The starting design was a 72-residue, three-helix minibinder that sat with its second and third helices against a loop and neighbouring strands of the target, a cupin type-2 domain-containing protein from Bacillota. The structures and outcomes described here came from computation, and none was checked in the lab.

Target sequence: MHPYQFPYHLPSPYSAGRFHGSGYAGAFRTPGTEERIVLRDYGQKPFASNINEAAKQNKTFRTALWTGRHLQVTLMSLNPGEDIGLEMHPHVDQFLRVELGRGIVQMGPSKHHLPFRRNVYDDTAIVVPAGTWHNLTNTGNTPLKLYSIYAPPNHPFGTVHRTKADALAAEGHRAHDRYF

Starting binder: DEEEEEPSEETREALAELAEEMLDIREAMAGGGDDEEVEEEFEDLLWGLMMAMSPAAREVFAEIYERRRRAR

Modelled complex:
């Protein structure tokens, strides 16, 4: 597989694509125009979408949207009262952004000491440095919609966890091996 | 978890003494006040200290610290 390459020799102003080929300007300017996207892992290819709309469409606990060599984008939806799960990624920085809803983020140097605590809501950015224990809990009464970016990737290409229970089962399968 | 065994009883006692010292420092820095900036400054100090510990010591320290903080 070779990476997508955009030809620089194309005439920019004439063939830039700013010309609206879809026909009507009115249809193009509909308020709240959302491109519904089939939610799957589009990784390794050039990709653009309205991630706010993608996050709101997503009804799974976790769906990988784009997995590459150096970063991974996932969508998450947390039911009221549900949390992502307290965890720490020793070699991964993680960015999360709340697209709809409210919650509380907790971070700390130990699973027993999480002194960083912040209420979060629409448009809140959360950055979790590698080695930081963290959790995010939906404190609202509607689903919390967010996306997350891992650098480097943290889940297999094409991951879909329909529920938190499915996510925990997947983690148990990888982490659980009986040794003496 | 390669060689992360339970800390010795002597190590646990040292971590407990350190936890008490950090709680005393927290109270001294607060000066009887409730200043969020002072509390954040203390938590930054504590975070740095904990990251200097081995992973096993860090978890034991945090458990002792939180238990004693709550008892105060």

On binder helix 2, W47 lay against target M107, G108, P109, P115 and T132. Binder M50 and M51 also touched target P109, and binder E40 formed a salt bridge with target R118. Target H113 was surrounded by binder L46, M50 and Y65 and hydrogen-bonded to binder E43 and E66. From helix 3, E59 hydrogen-bonded to target S110, while binder A62 and E63 rested on target H112. Every mutation below was in the binder, and each round was compared with the parent, meaning the best design up to then.

Round 1 introduced L49→V, A62→Y and R68→K, and computed binding went up. Where alanine had touched only target H112, the tyrosine lay against both H112 and H113 and hydrogen-bonded to the latter. A ring with a hydroxyl suits a pair of histidines, and the other two sites made no lasting contact, so Y62 was the likeliest contributor, though it was not tested alone. Binder R58 also gained a hydrogen bond to the backbone of target P109, and binder M51 and P55 reached target G131 and M88, respectively. Binder L46, M50 and E66 loosened their hold on target H113. This design became the parent.

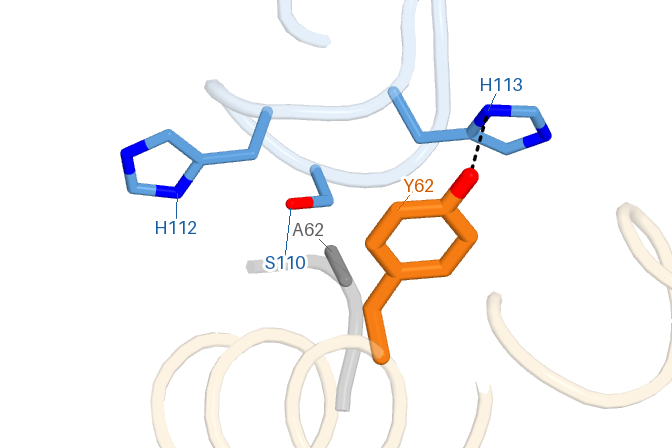
A62→Y beside target S110, H112 and H113, with the old side chain gray, the new one orange and target residues blue. Dashes in these pictures mark polar contacts in a single prediction; the text follows the consensus of the predictions, so the two can differ.

Round 2 combined L46→I, W47→K and R58→L, and the variant was predicted to bind far worse, with no reliable placement on the target. L46 had only grazed target H113, but W47 had covered a broad, largely nonpolar patch, and R58 had hydrogen-bonded to the target backbone at P109 and G131. Lysine lacks tryptophan's flat face and a leucine side chain cannot donate hydrogen bonds, so either loss could have been responsible.

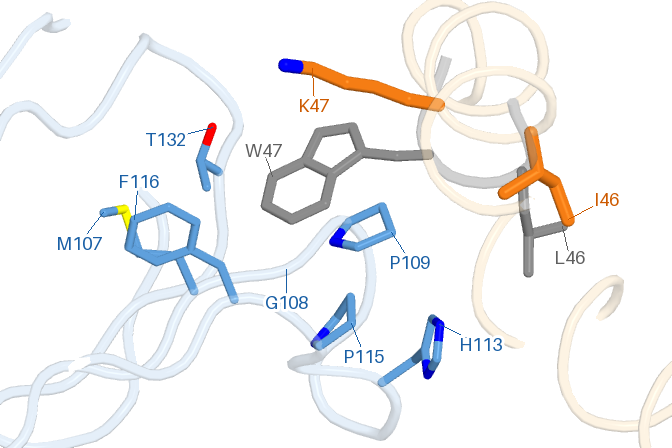
W47→K and L46→I overlaid on the parent's pose, near target M107, P109, H113, P115 and F116.

With L46→S and E59→W in round 3, computed binding fell sharply, and the model could not settle on a complex. Binder E59 had hydrogen-bonded to target S110, H112 and the backbone of K111. A carboxylate can accept several such bonds at once, whereas a bulky indole cannot, which probably mattered more than the change at the marginal L46.

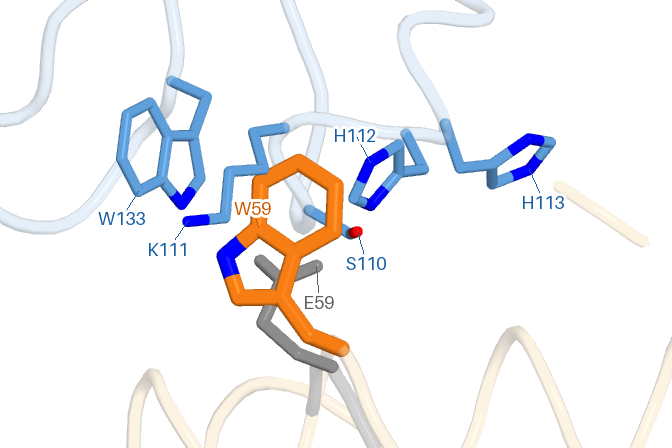
E59→W overlaid on the parent's pose, among target S110, K111, H112, H113 and W133.

Round 4 tried D1→K and R58→Y, giving a design predicted to bind much worse, with an uncertain position on the target. Binder D1 had made no consistent contact in this parent, so suspicion fell on position 58. Arginine can offer several donors to backbone carbonyls, and a rigid tyrosine with one hydroxyl would be unlikely to bridge target P109 and G131 in the same way.

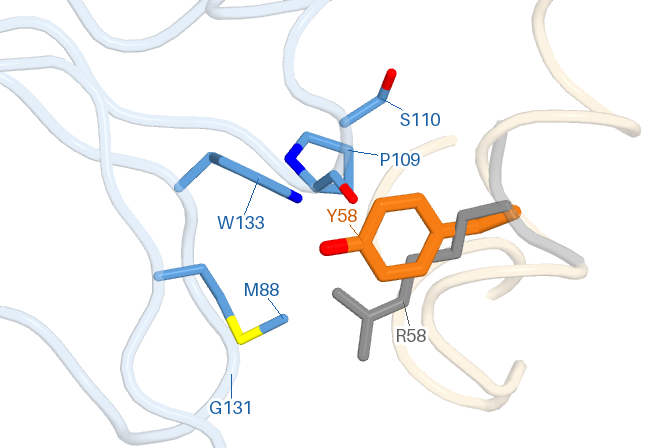
R58→Y placed on the parent's pose, with target M88, P109, S110, G131 and W133.

In round 5, E4→F and A14→Q raised computed binding. The glutamate, in the binder's N-terminal loop, had only brushed target Y179, while the phenylalanine packed against both Y179 and P90. Neighbouring binder E3 gained a hydrogen bond to target H91, and position 14 on helix 1 stayed out of the interface. Aromatic rings sit well on proline, so the tail plausibly gained an extra foothold. Both mutations were carried forward.

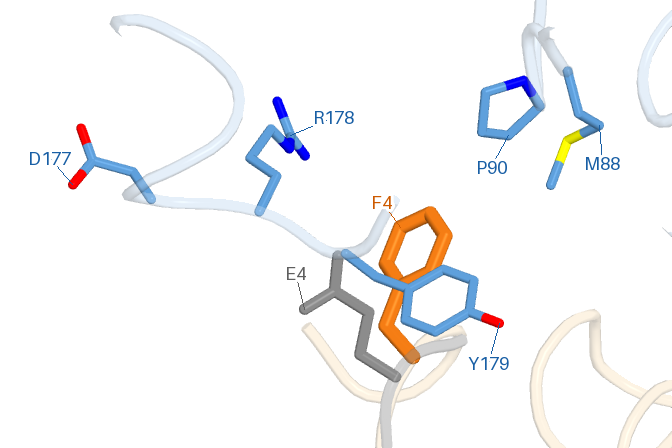
E4→F with target M88, P90, D177, R178 and Y179.

Round 6 paired F4→Y with M51→N, and computed binding dropped steeply. The tyrosine hardly reached target P90 and Y179. The asparagine only skimmed target P109, where methionine had rested on both P109 and G131, and binder R58 stopped packing against that proline too. Both mutations added polarity at packing contacts, a likely cost that could not be divided between them.

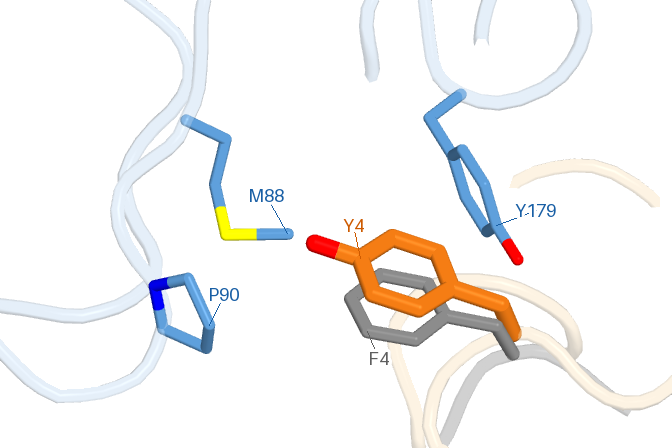
F4→Y next to target M88, P90 and Y179.

Round 7 brought E2→P, E3→A, D34→M and S54→T, all in loops, and the result was predicted to bind better. Binder position 3 gave up its hydrogen bond to target H91 and only brushed target P90, but binder D1 now packed against H91 and hydrogen-bonded to it. The other three sites had no persistent contact before or after, and binder M51 lost target G131. The tail may have sat more favorably, although the contacts did not clearly explain the gain. All four mutations passed into the parent.

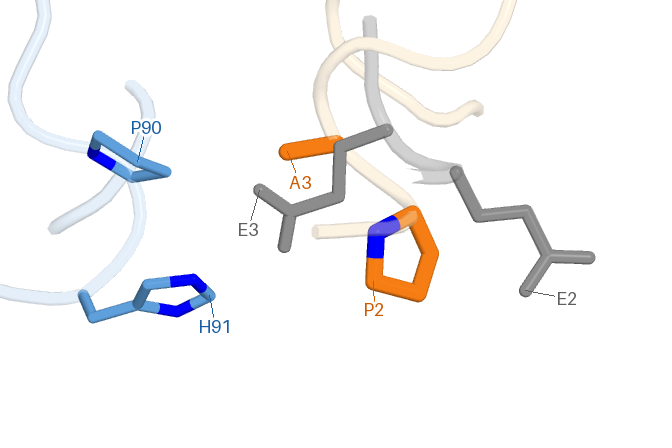
E3→A and E2→P near target P90 and H91.

Round 8 made D1→E, M51→I, E59→T and Y62→Q; computed binding went far down, and no dependable complex emerged. All four original residues had touched the target: D1 at H91, M51 at P109, Y62 at the histidine pair, and E59 at S110, K111 and, in this parent, W133. Threonine was probably too short to replace the glutamate, and glutamine had no ring for the histidines, but no single mutation could be blamed.

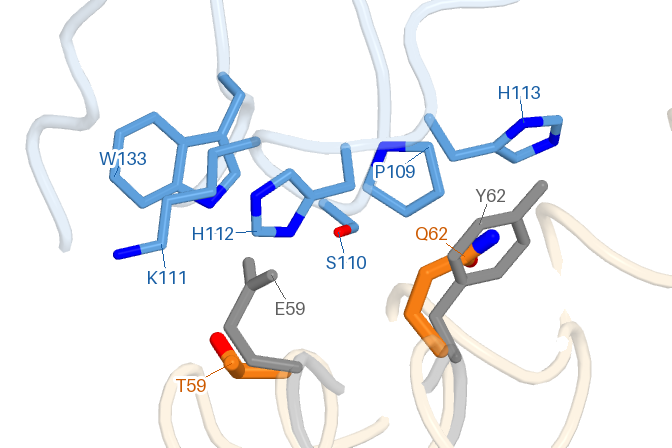
E59→T and Y62→Q set on the parent's pose, along target P109 to H113 and W133.

The round 9 variant, M50→I with P55→W, was predicted to bind far worse and could not be placed with confidence. Binder M50 had leaned on target P109, and binder P55, at the start of helix 3, on target M88. Tryptophan may have been too large for proline's spot, or the branched isoleucine may have fitted less well than flexible methionine.

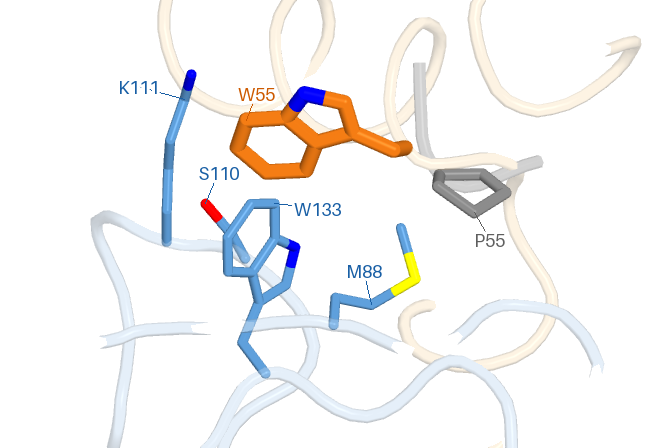
P55→W overlaid on the parent's pose, near target M88, S110, K111 and W133.

A3→I, F4→L, R58→E and Y62→N came together in round 10 and sent computed binding down heavily, leaving the binding geometry unresolved. Glutamate at 58 would face the backbone carbonyls of target P109 and G131 with a negative charge and nothing to donate. The rings that had met target P90 and the histidine pair were gone as well, so there were several plausible causes. Binder A3 had made only a glancing contact.

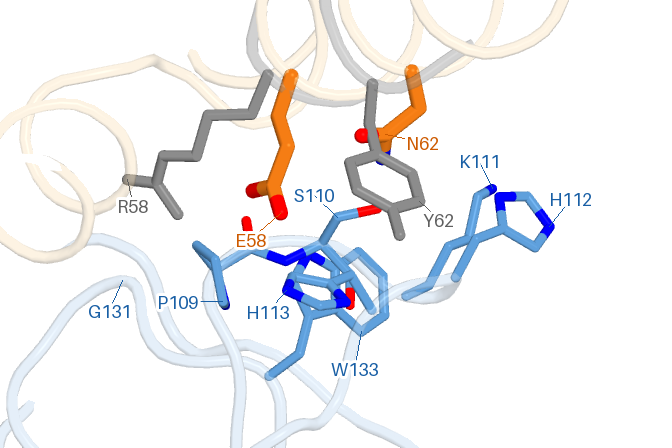
R58→E and Y62→N placed on the parent's pose, with target P109 to H113, G131 and W133.

After T11→E, E17→A, G31→A and R58→V in round 11, the design was predicted to bind worse. The first three sites stayed out of contact. Valine touched target S110 but lost arginine's backbone hydrogen bonds and its packing against target P109. New packing by binder E43 against target H113 and P115, and by binder M51 against target G131, apparently did not compensate. The complex could therefore still be modelled without R58, though its bonds seemed valuable.

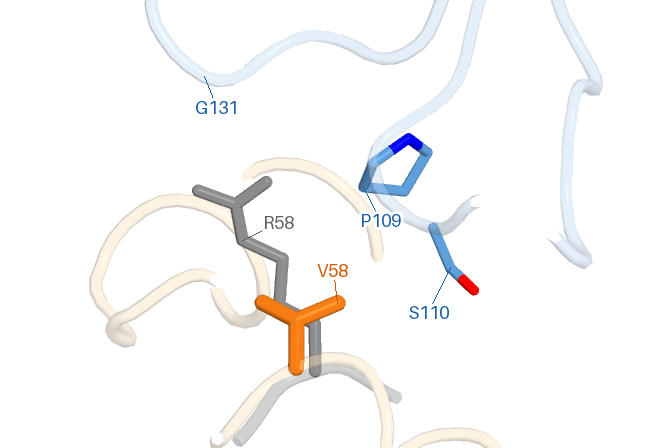
R58→V beside target P109, S110 and G131.

Round 12 tested M51→T and P55→V, and computed binding went down by a wide margin. Valine kept proline's contact with target M88, but threonine scarcely reached target P109, and binder D1 no longer packed against target H91. Binder F4 picked up target M88, and binder E59 a hydrogen bond to target H112. As in round 6, a short polar residue seemed a poor substitute for M51, although removing proline may also have altered the start of helix 3.

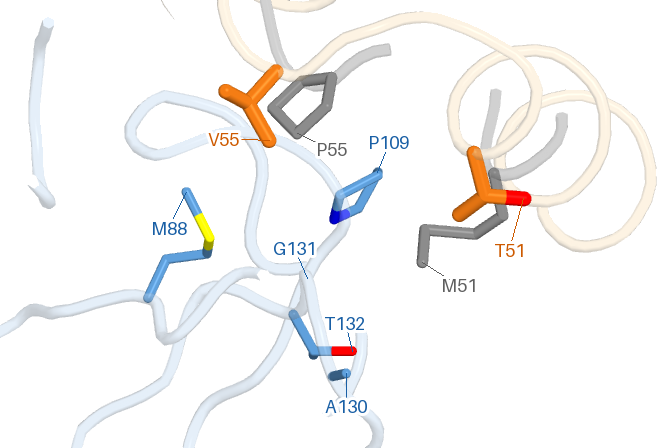
M51→T and P55→V with target M88, P109, A130, G131 and T132.

In round 13, M50→F and E59→Q produced a design predicted to bind much worse, with no trustworthy bound structure. Glutamine has nearly glutamate's shape, so the charge may have been important to the hydrogen bonds with target S110, K111 and W133. Equally, a rigid phenyl ring might have crowded target P109 where methionine had fitted.

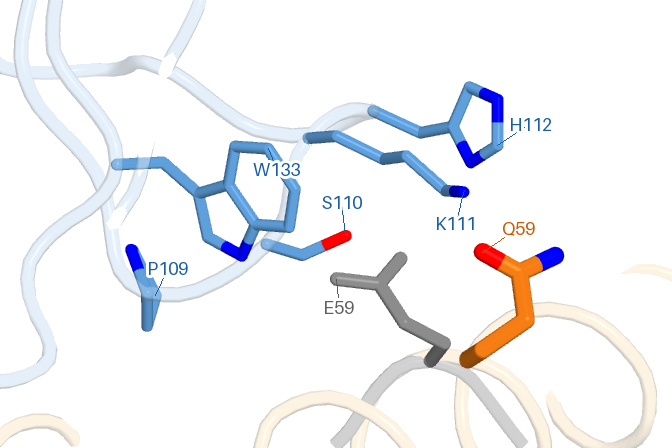
E59→Q set on the parent's pose, among target P109 to H112 and W133.

Round 14 used F4→V and E59→K, and computed binding fell a long way, without a credible pose to inspect. Lysine put a positive donor where an acceptor had served the target's S110 loop, and valine offered target P90 less surface than phenylalanine. Either could have contributed.

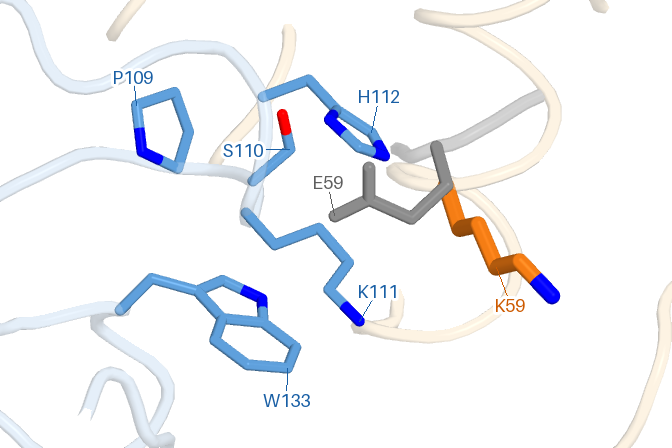
E59→K overlaid on the parent's pose, near target P109 to H112 and W133.

With M50→A and Y62→M, the round 15 design was predicted to bind far worse. Alanine still touched target P109, and binder E59 added packing against target W133. Methionine at 62 lay against target S110 and H113, but lost tyrosine's contact with H112 and its hydrogen bond to H113. That fitted a role for the ring and hydroxyl, though the smaller residue at 50 may have cost something too.

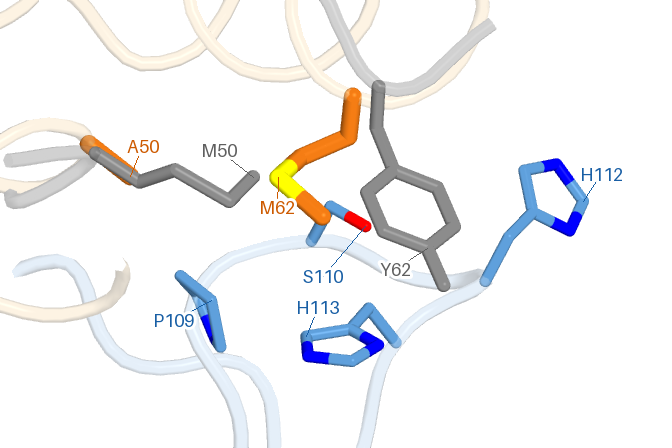
Y62→M and M50→A beside target P109, S110, H112 and H113.

The best design overall was the one from round 7, which carried the mutations of rounds 1, 5 and 7 and was predicted to bind far better than the start, with a confidently modelled interface.

Final binder: DPAFEEPSEETREQLAELAEEMLDIREAMAGGGMDEEVEEEFEDLLWGVMMAMTPAAREVFYEIYERKRRAR

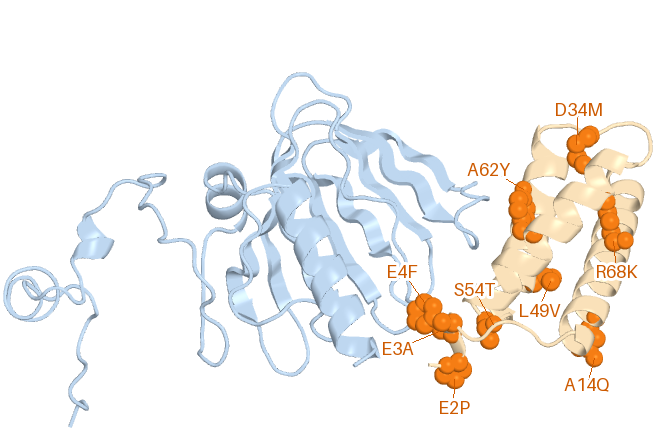
The final complex, with the target pale blue, the binder pale orange and side chains that differ from the start as orange spheres.

Taken together, the predictions favored a binder that gripped the target's P109 to H113 loop through both packing and hydrogen bonds. On helix 2, that meant a broad aromatic, W47, over the patch around target P109 and P115, flexible nonpolar M50 and M51 beside it, and E43 bonding to target H113. On helix 3, it meant compact P55 against target M88, a long donor, R58, for the target backbone, a carboxylate, E59, for target S110, K111 and W133, and a hydroxyl-bearing ring, Y62, for target H112 and H113. In the tail, they favored F4 on target P90 and a hydrogen-bond partner for target H91.

The predictions disfavored designs that replaced binder W47, R58, E59 or Y62, put short or branched residues at 50 or 51, or added bulk at 50 or 55. Since every round changed several residues at once, these preferences remained inferences from combinations.